# Editing a minibinder against an anti-sigma factor antagonist

The target is an anti-sigma factor antagonist from Micromonosporaceae.

Target sequence: MELLLSSEQGHDCTIVAVTGDLDLSTSHQLRRRLQTAIEEGARQVVVDLGGVGFMDSSALGMLVVTFKQLRNLGGRLCLAAPRGITRTVIEITAVDKAIDVYDTVAEAEASAAGR

Starting binder: GLSAADYDRMYDEQVAFHRERFADIRRVIELEREIEALRRAGPGGNRPEIEALRAEAMPLARWLRRPFAERLDRFLRQAQ

Predicted complex (target, then binder):
């Protein structure tokens, strides 16, 4: 399965939209895209999970490391629009206790504007 | 600070931790899928079956969440 990734500039943030299944074999693509964004200066990052139909927890491990990296740079990572199985995995792994999760991309963008 | 290689190492460690628990996470996902299918098939009519599935899923999810939360807290508190 191929992952579809797009990046765009939102209000004071970078939005990385993900479509497809996030598992060990595909999460490297998302990791690479996030690293590129950070290298280019992104500091407020929204990962839009609205197009993600399945996620294994290894992908969340990658997002946690990226969250720590951005925090160390004075930035922030948050998650937007997780649905179904993805939301369940975020809850089981307690990621929602550390990384802000928003129901919509618009809400996530609004949180970045106040930073 | 931390180098790119440090973050690569942290990534591998997180993946290993998650994969060690993958079967239990998959079981919770399977139970949640079964609950959802029963709800679609007959809203309100499958309550005993749904409650039985929840009785298995809830303790497993709570048991999983605690070590994940503890590891996550420890990982994020570390300066390195």
């Amino acid at each position: 399965m191929e992952l579809l990734l797009s990046s765009e500039q939102g209000h004071d943030c970078t939005i990385v939209a993900v479509t497809g299944d996030l598992d060990l074999s595909t999460s490297h693509q998302l990791r690479r895209r996030l690293q590129t964004a950070i290298e280019e200066g992104a500091r407020q990052v929204v990962v839009d999970l609205g197009g993600v139909g399945f996620m294994d927890s290894s992908a969340l491990g990658m997002l946690v490391v990226t969250f720590k990296q951005l925090r160390n740079l004075g930035g922030r990572l948050c998650l937007a629009a997780p649905r179904g199985i993805t939301r369940t995995v975020i809850e089981i792994t307690a990621v929602d206790k550390a990384i802000d999760v928003y129901d919509t991309v618009a809400e996530a963008e609004a949180s970045a504007a106040g930073r | 600070g931390l180098s790119a290689a440090d973050y690569d190492r942290m990534y591998d460690e997180q993946v290993a931790f998650h994969r060690e628990r993958f079967a239990d996470i998959r079981r919770v996902i399977e139970l949640e899928r079964e609950i959802e299918a029963l709800r679609r098939a007959g809203p309100g009519g499958n309550r005993p079956e749904i409650e039985a599935l929840r009785a298995e899923a809830m303790p497993l999810a709570r048991w999983l969440r605690r070590p994940f939360a503890e590891r996550l807290d420890r990982f994020l508190r570390q300066a390195q």

Every structure here, and every gain, loss or tie, is a computed estimate rather than a measurement.

## F75->Y and L76->R

Q: In the binder's second helix, F75 rests against target V64, V65 and K68, and L76 against target F67. Their backbones hydrogen-bond to target K68 and R71, respectively. How would you characterise the impact of F75->Y with L76->R on the bound state?

A: It is predicted to be greatly destabilised, so the starting design remains the incumbent, the best so far. The mutant cannot be placed reliably. A hydroxyl and a positive charge may suit this greasy, positively flanked patch poorly, but neither edit can be blamed alone.

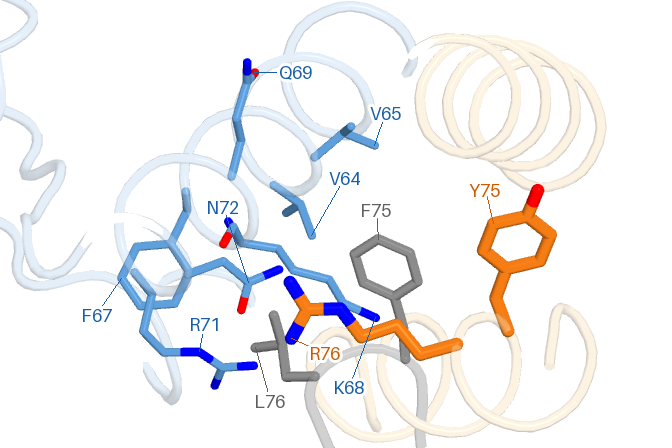
F75->Y and L76->R overlaid on the earlier pose near target V64, F67, K68 and R71, with old side chains gray, new ones orange and target residues blue. Throughout, dashed lines are the polar contacts of just the one model drawn; a bond that most other predictions lack is treated as absent in the text.

## R65->V

Q: Binder R65, in the second helix, forms a salt bridge with target D96, hydrogen-bonds to the backbone of E91 and touches A94 and K97. Is R65->V likely to hurt the interaction?

A: Yes, it is predicted to hurt badly, and the incumbent stays. No dependable binding mode emerges, probably because valine lacks the reach, charge and side-chain hydrogen-bond donors of arginine.

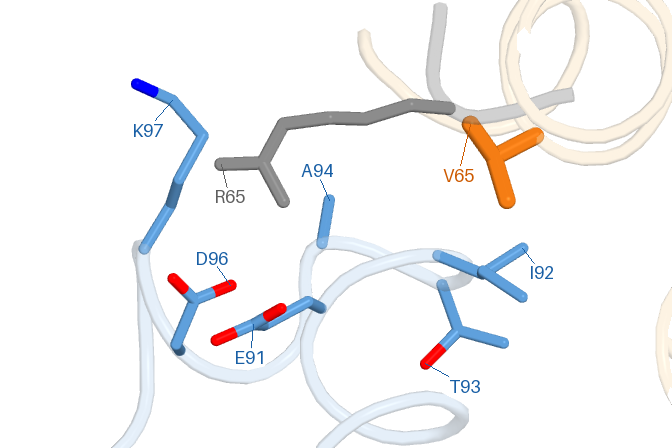
R65->V overlaid on the earlier pose near target E91, A94, D96 and K97.

## F68->I

Q: Binder F68, also in the second helix, lies against target T93. How does F68->I alter the way the binder recognises the target?

A: Predicted recognition worsens sharply, and the edit is dropped. The binder's position becomes uncertain. A smaller, branched side chain may be unable to fill the space of the flat ring.

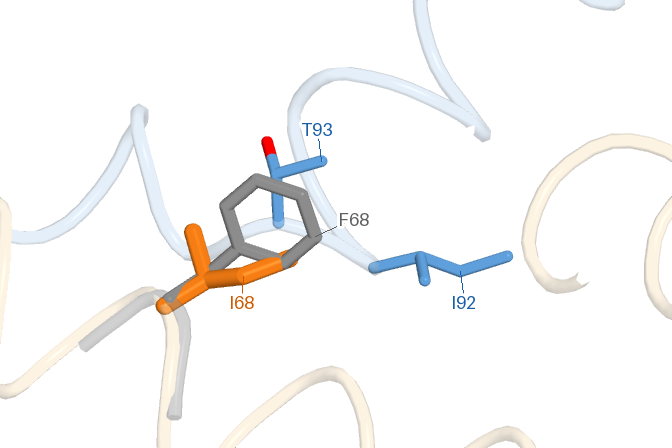
F68->I beside target I92 and T93.

## E32->D

Q: In the first helix, binder E32 leans on target T88. With E32->D, would the binder hold on more firmly?

A: No, it is expected to hold less firmly, so E32 stays. D32 gains a hydrogen bond to target T88, while binder H18 loses its hydrogen bonds to target S57. The shorter side chain may shift the helix, at a cost the new bond does not repay.

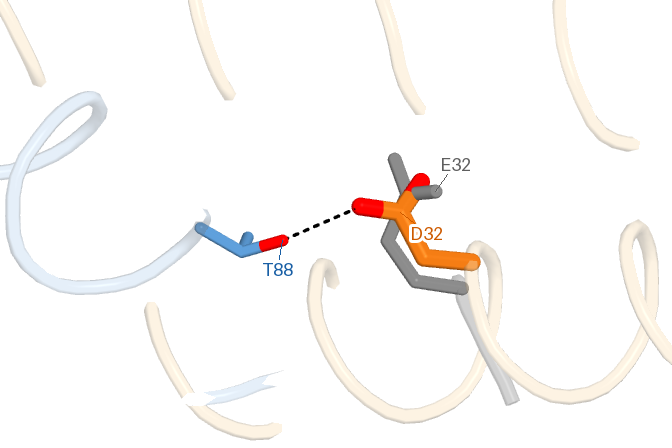
E32->D beside target T88.

## Q14->F and H18->I

Q: In the first helix, binder Q14 touches target G61 and V65, while binder H18 hydrogen-bonds to target S57 and meets S58 and T93. What do Q14->F and H18->I do to the bound state?

A: Its computed stability is about the same, and the incumbent stands. F14 meets target G61 and V64, and I18 lies against target S57 and L60. Nonpolar contact may compensate for the lost hydrogen bonds, or one edit may offset the other.

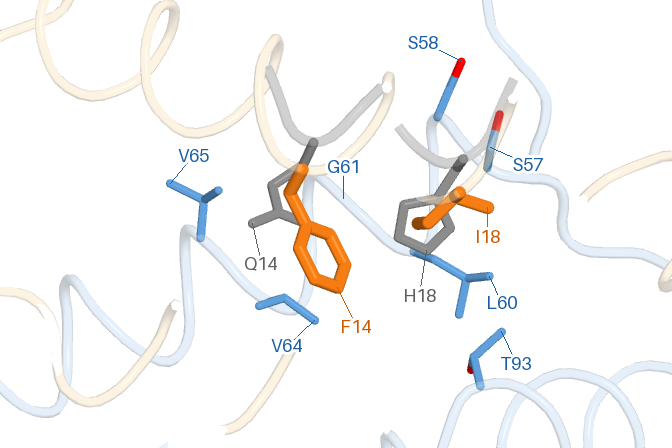
Q14->F and H18->I among target S57, L60, G61, V64 and V65.

## R65->I

Q: Binder R65 links the second helix to target D96 and the backbone of E91. Could you tell me whether R65->I is likely to harm the interaction?

A: Yes, the predicted harm is severe, and arginine stays. As with valine, no trustworthy complex emerges, suggesting that extra hydrophobic bulk cannot replace the polar links.

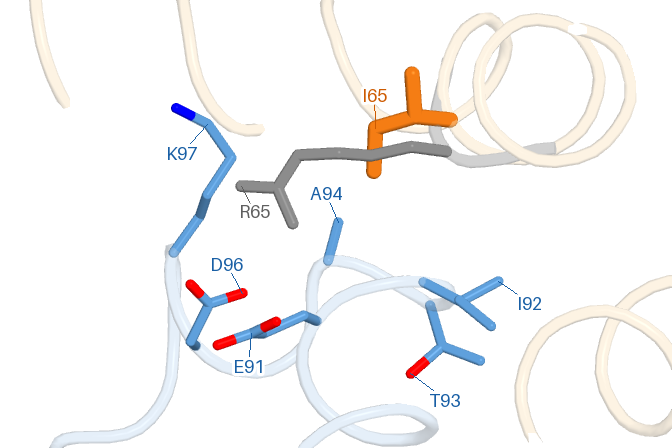
R65->I overlaid on the earlier pose near target E91, D96 and K97.

## L2->P

Q: Binder L2, in the N-terminal loop, only grazes target K68 and N72. How does L2->P affect recognition?

A: Predicted recognition improves, and this mutant becomes the incumbent. P2 merely brushes target N72, so the contacts do not explain the gain. Proline may help by stiffening the lead-in to the first helix.

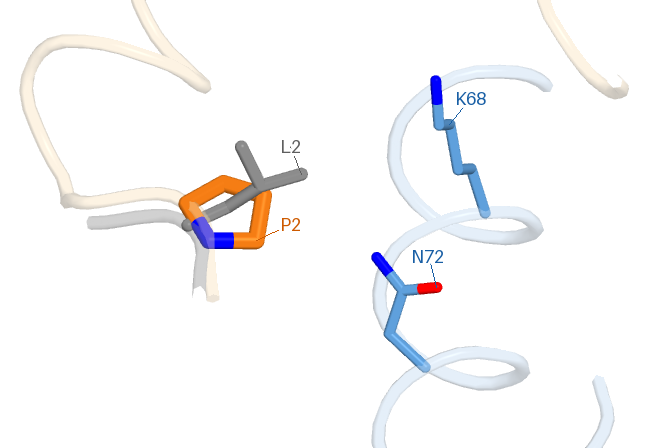
L2->P near target K68 and N72.

## Q80->N

Q: In the new incumbent, the binder's last residue, Q80, makes only faint contact with target K68. Would Q80->N give a firmer hold?

A: No, the modelled hold is about as firm as before, and the incumbent is unchanged. N80 is just as loosely engaged with target K68, so shortening this amide probably matters little.

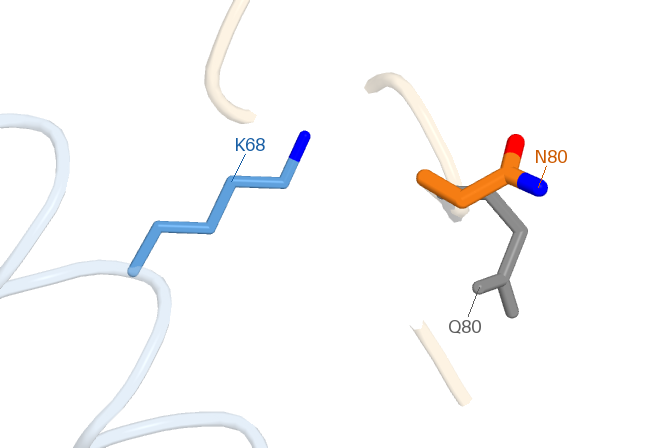
Q80->N near target K68.

## H18->I and Q80->N

Q: Binder H18 hydrogen-bonds to target S57 and touches S58, G61 and T93, while binder Q80 skims target K68. How do H18->I and Q80->N together affect the bound state?

A: It is predicted to be stabilised, and both edits join P2 in the incumbent. I18 gives up the hydrogen bonds and nestles against target S57 and L60. Binder Y11 gains contact with target G61, and binder F22 with target F54, while N80 stays peripheral.

Since Q80->N alone is neutral, H18->I probably supplies the gain. Isoleucine may fit the nonpolar surface at target L60 without the cost of stripping water from histidine.

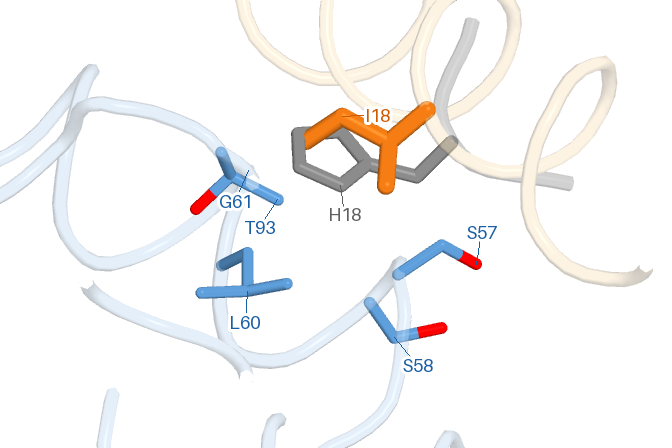
H18->I among target S57, S58, L60, G61 and T93.

## I29->S

Q: Binder I29, in the first helix, sits against target I85 and V89. Should we expect I29->S to hurt the interaction?

A: Yes, the computed loss is large, and I29 stays. The mutant finds no convincing placement, presumably because small, polar serine cannot cover these hydrophobic side chains.

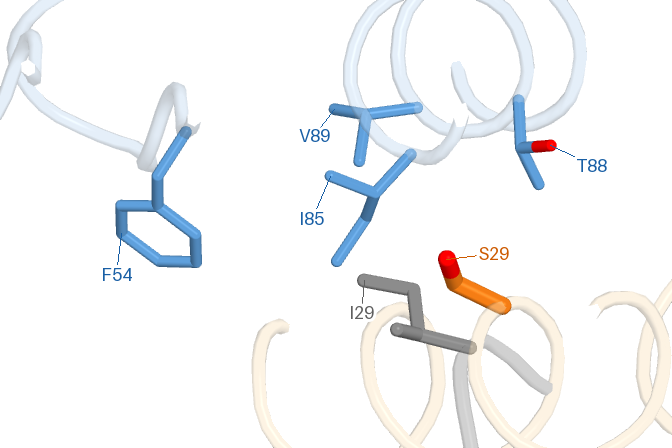
I29->S near target F54, I85, T88 and V89.

## R65->E and A69->G

Q: Binder R65 pairs with target D96, and binder A69, a helical turn away, lightly brushes target A94 and K97. How do R65->E and A69->G change recognition?

A: Recognition is predicted to become far worse, and neither edit is kept. The complex cannot be modelled with confidence. Glutamate may repel target D96 and glycine may loosen the helix, but their effects cannot be separated here.

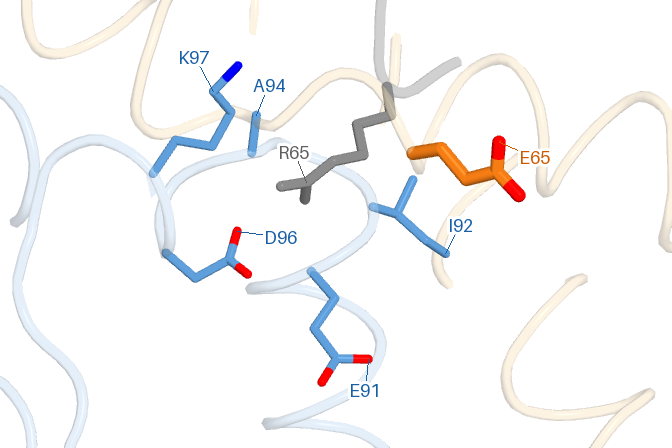
R65->E overlaid on the earlier pose near target E91, D96 and K97.

## Q14->F

Q: With I18 in place, binder Q14 only skims target G61, V64 and V65. Would Q14->F tighten the binder's grip?

A: No, the predicted grip is much weaker, so Q14 remains. F14 settles against target G61 and V64, but binder M10 loses contact with target V65. The ring may disturb its neighbours' fit. The same edit is tolerated alongside H18->I in the starting design, so its cost may depend on context or be masked there.

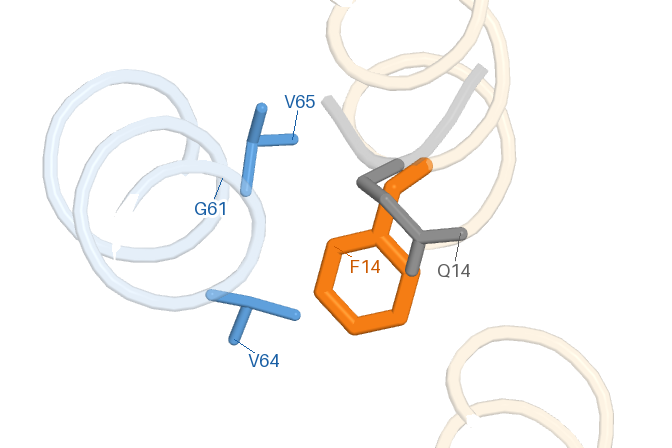
Q14->F beside target G61, V64 and V65.

## A69->L

Q: Binder A69, in the second helix, scarcely reaches target A94 and K97. What is the impact of A69->L on the bound state?

A: The modelled bound state is destabilised, and alanine stays. L69 makes fuller contact with both residues, and binder L76 reaches target A98. These added contacts leave the loss unexplained.

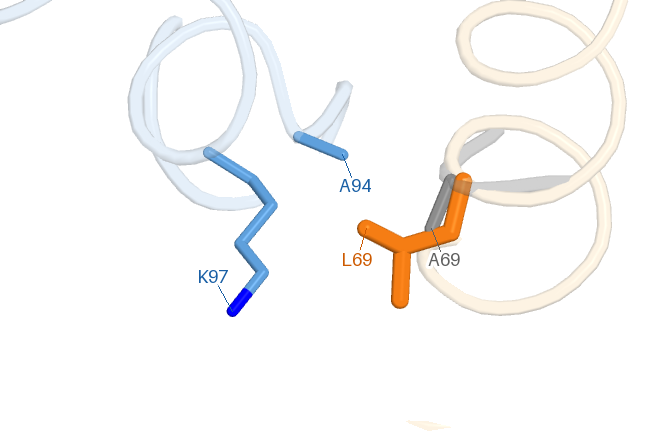
A69->L beside target A94 and K97.

## M10->I and F68->I

Q: Binder M10, in the first helix, touches target V65, and binder F68 meets target T93. Are M10->I and F68->I likely to impair the interaction?

A: Yes, the predicted damage is heavy, and the incumbent stands. No reliable arrangement is found. F68->I alone does similar harm in the starting design, so the effect of M10->I remains unknown.

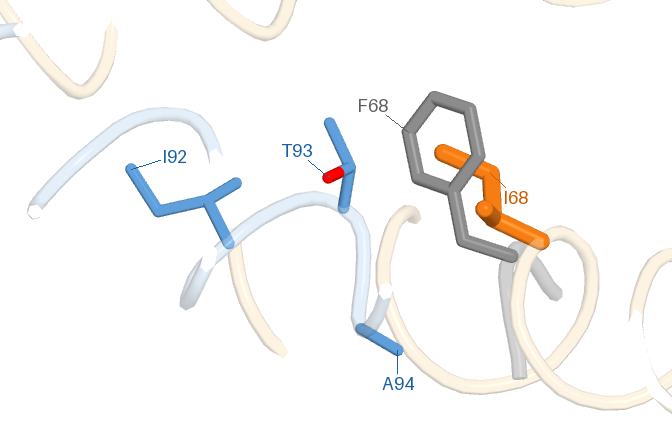
F68->I near target I92, T93 and A94.

## F68->I

Q: Binder F68 still rests on target T93 in the incumbent. How does F68->I by itself alter recognition here?

A: Computed recognition is far poorer, and F68 stays. This time the binder can be placed, and I68 still touches target T93, so no lost partner explains the drop. The broad aromatic face may fill the site, or support the binder's fold, better than isoleucine.

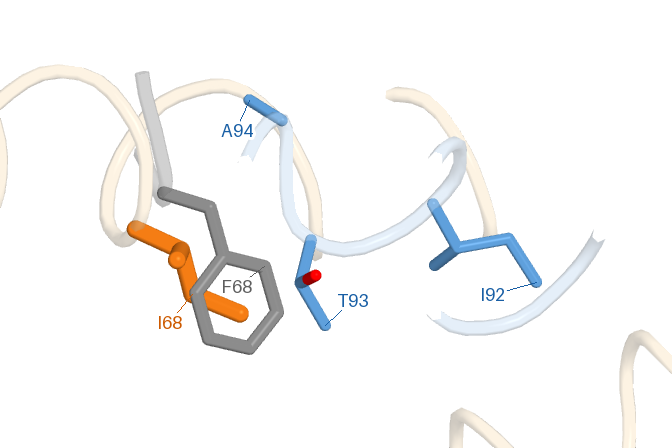
F68->I beside target I92, T93 and A94.

## I29->L

Q: Binder I29 covers target I85 and V89. With I29->L, would the binder hold the target more tightly?

A: No, it is expected to hold much less tightly, and the edit is dropped. L29 keeps both partners and adds target T88, which does not account for the loss. Since serine also fares badly, the site seems to need isoleucine's shape as well as its hydrophobicity.

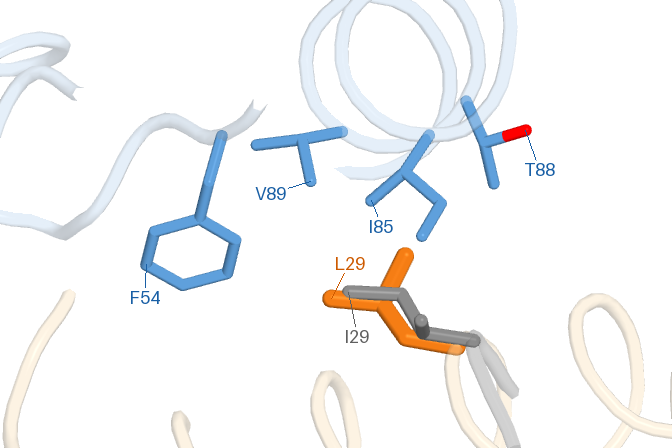
I29->L among target F54, I85, T88 and V89.

## Q14->F and E34->R

Q: In the binder's first helix, E34 has no lasting contact with the target, and Q14 grazes target G61, V64 and V65. How would you describe the effect of Q14->F with E34->R on the bound state?

A: It is predicted to be strongly destabilised, and both edits are discarded. F14 touches target V64, R34 finds no stable partner, and binder M10 again loses target V65. The resemblance to Q14->F alone suggests that the ring is enough to cause the loss.

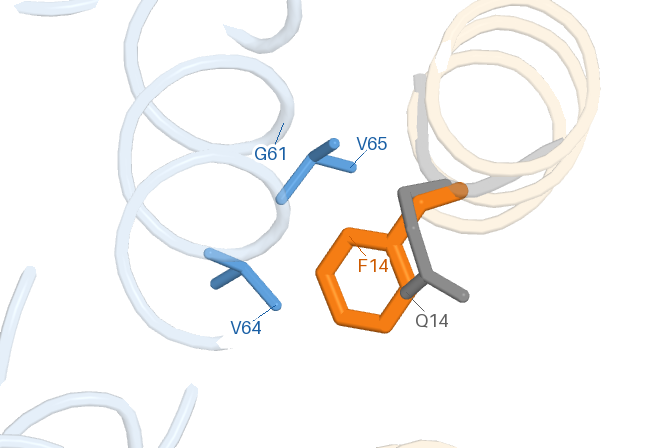
Q14->F near target G61, V64 and V65.

## L64->I and L72->F

Q: In the second helix, binder L64 touches target I92, and binder L72 meets target V64 and A98. Would L64->I with L72->F be likely to hurt the interaction?

A: No, the predicted interaction stays about the same, and the incumbent remains. I64 keeps target I92, while F72 keeps target V64 and trades A98 for V95. Both sites may accept other hydrophobic shapes, although opposing effects could be cancelling.

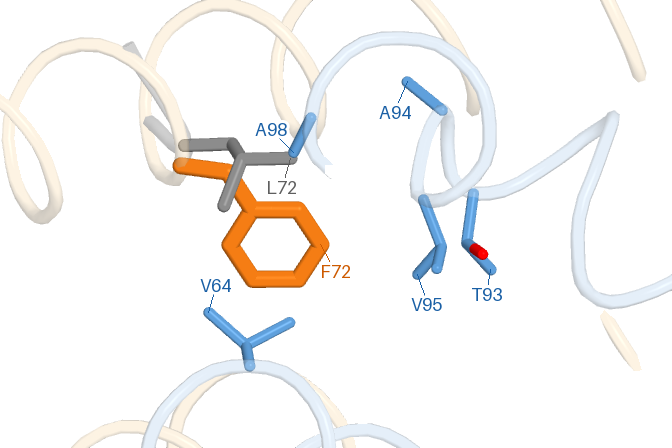
L72->F among target V64, V95 and A98.

## What this target wants from a binder

The best design overall carries L2->P, H18->I and Q80->N. It is predicted to bind better than the start, with a confidently modelled interface.

Final binder: GPSAADYDRMYDEQVAFIRERFADIRRVIELEREIEALRRAGPGGNRPEIEALRAEAMPLARWLRRPFAERLDRFLRQAN

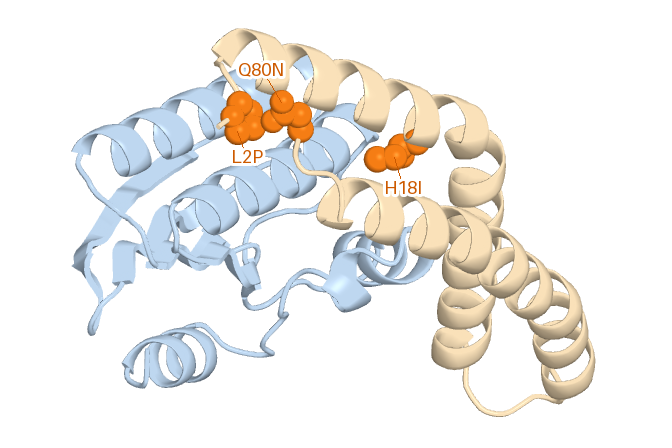
The final complex, with the target pale blue, the binder pale orange and side chains that differ from the start as orange spheres.

The predictions favor two helices presenting a largely hydrophobic face, secured by polar links. On the binder's first helix, they prefer isoleucine at 18, against target S57 and L60, and at 29, against target I85 and V89. On the second, they favor phenylalanine at 68, over target T93, and arginine at 65, reaching target D96 and the backbone of E91. Binder F75 and L76 are best kept as a nonpolar pair, while positions 64 and 72 tolerate a joint hydrophobic swap.

Binder Y7, Y11 and F22 also line the modelled interface, and binder D8 forms a salt bridge with target R31, but alternatives there are untested. At the binder's ends, proline is favored at 2, and either amide serves at 80.

The predictions argue against replacing binder R65 with a branched hydrophobic residue, swapping F68 for isoleucine, shrinking or reshaping I29, shortening E32, or adding hydrophobic bulk at 14 or 69. Extra contacts alone are a poor guide, since several mutants gain them while their predicted binding weakens.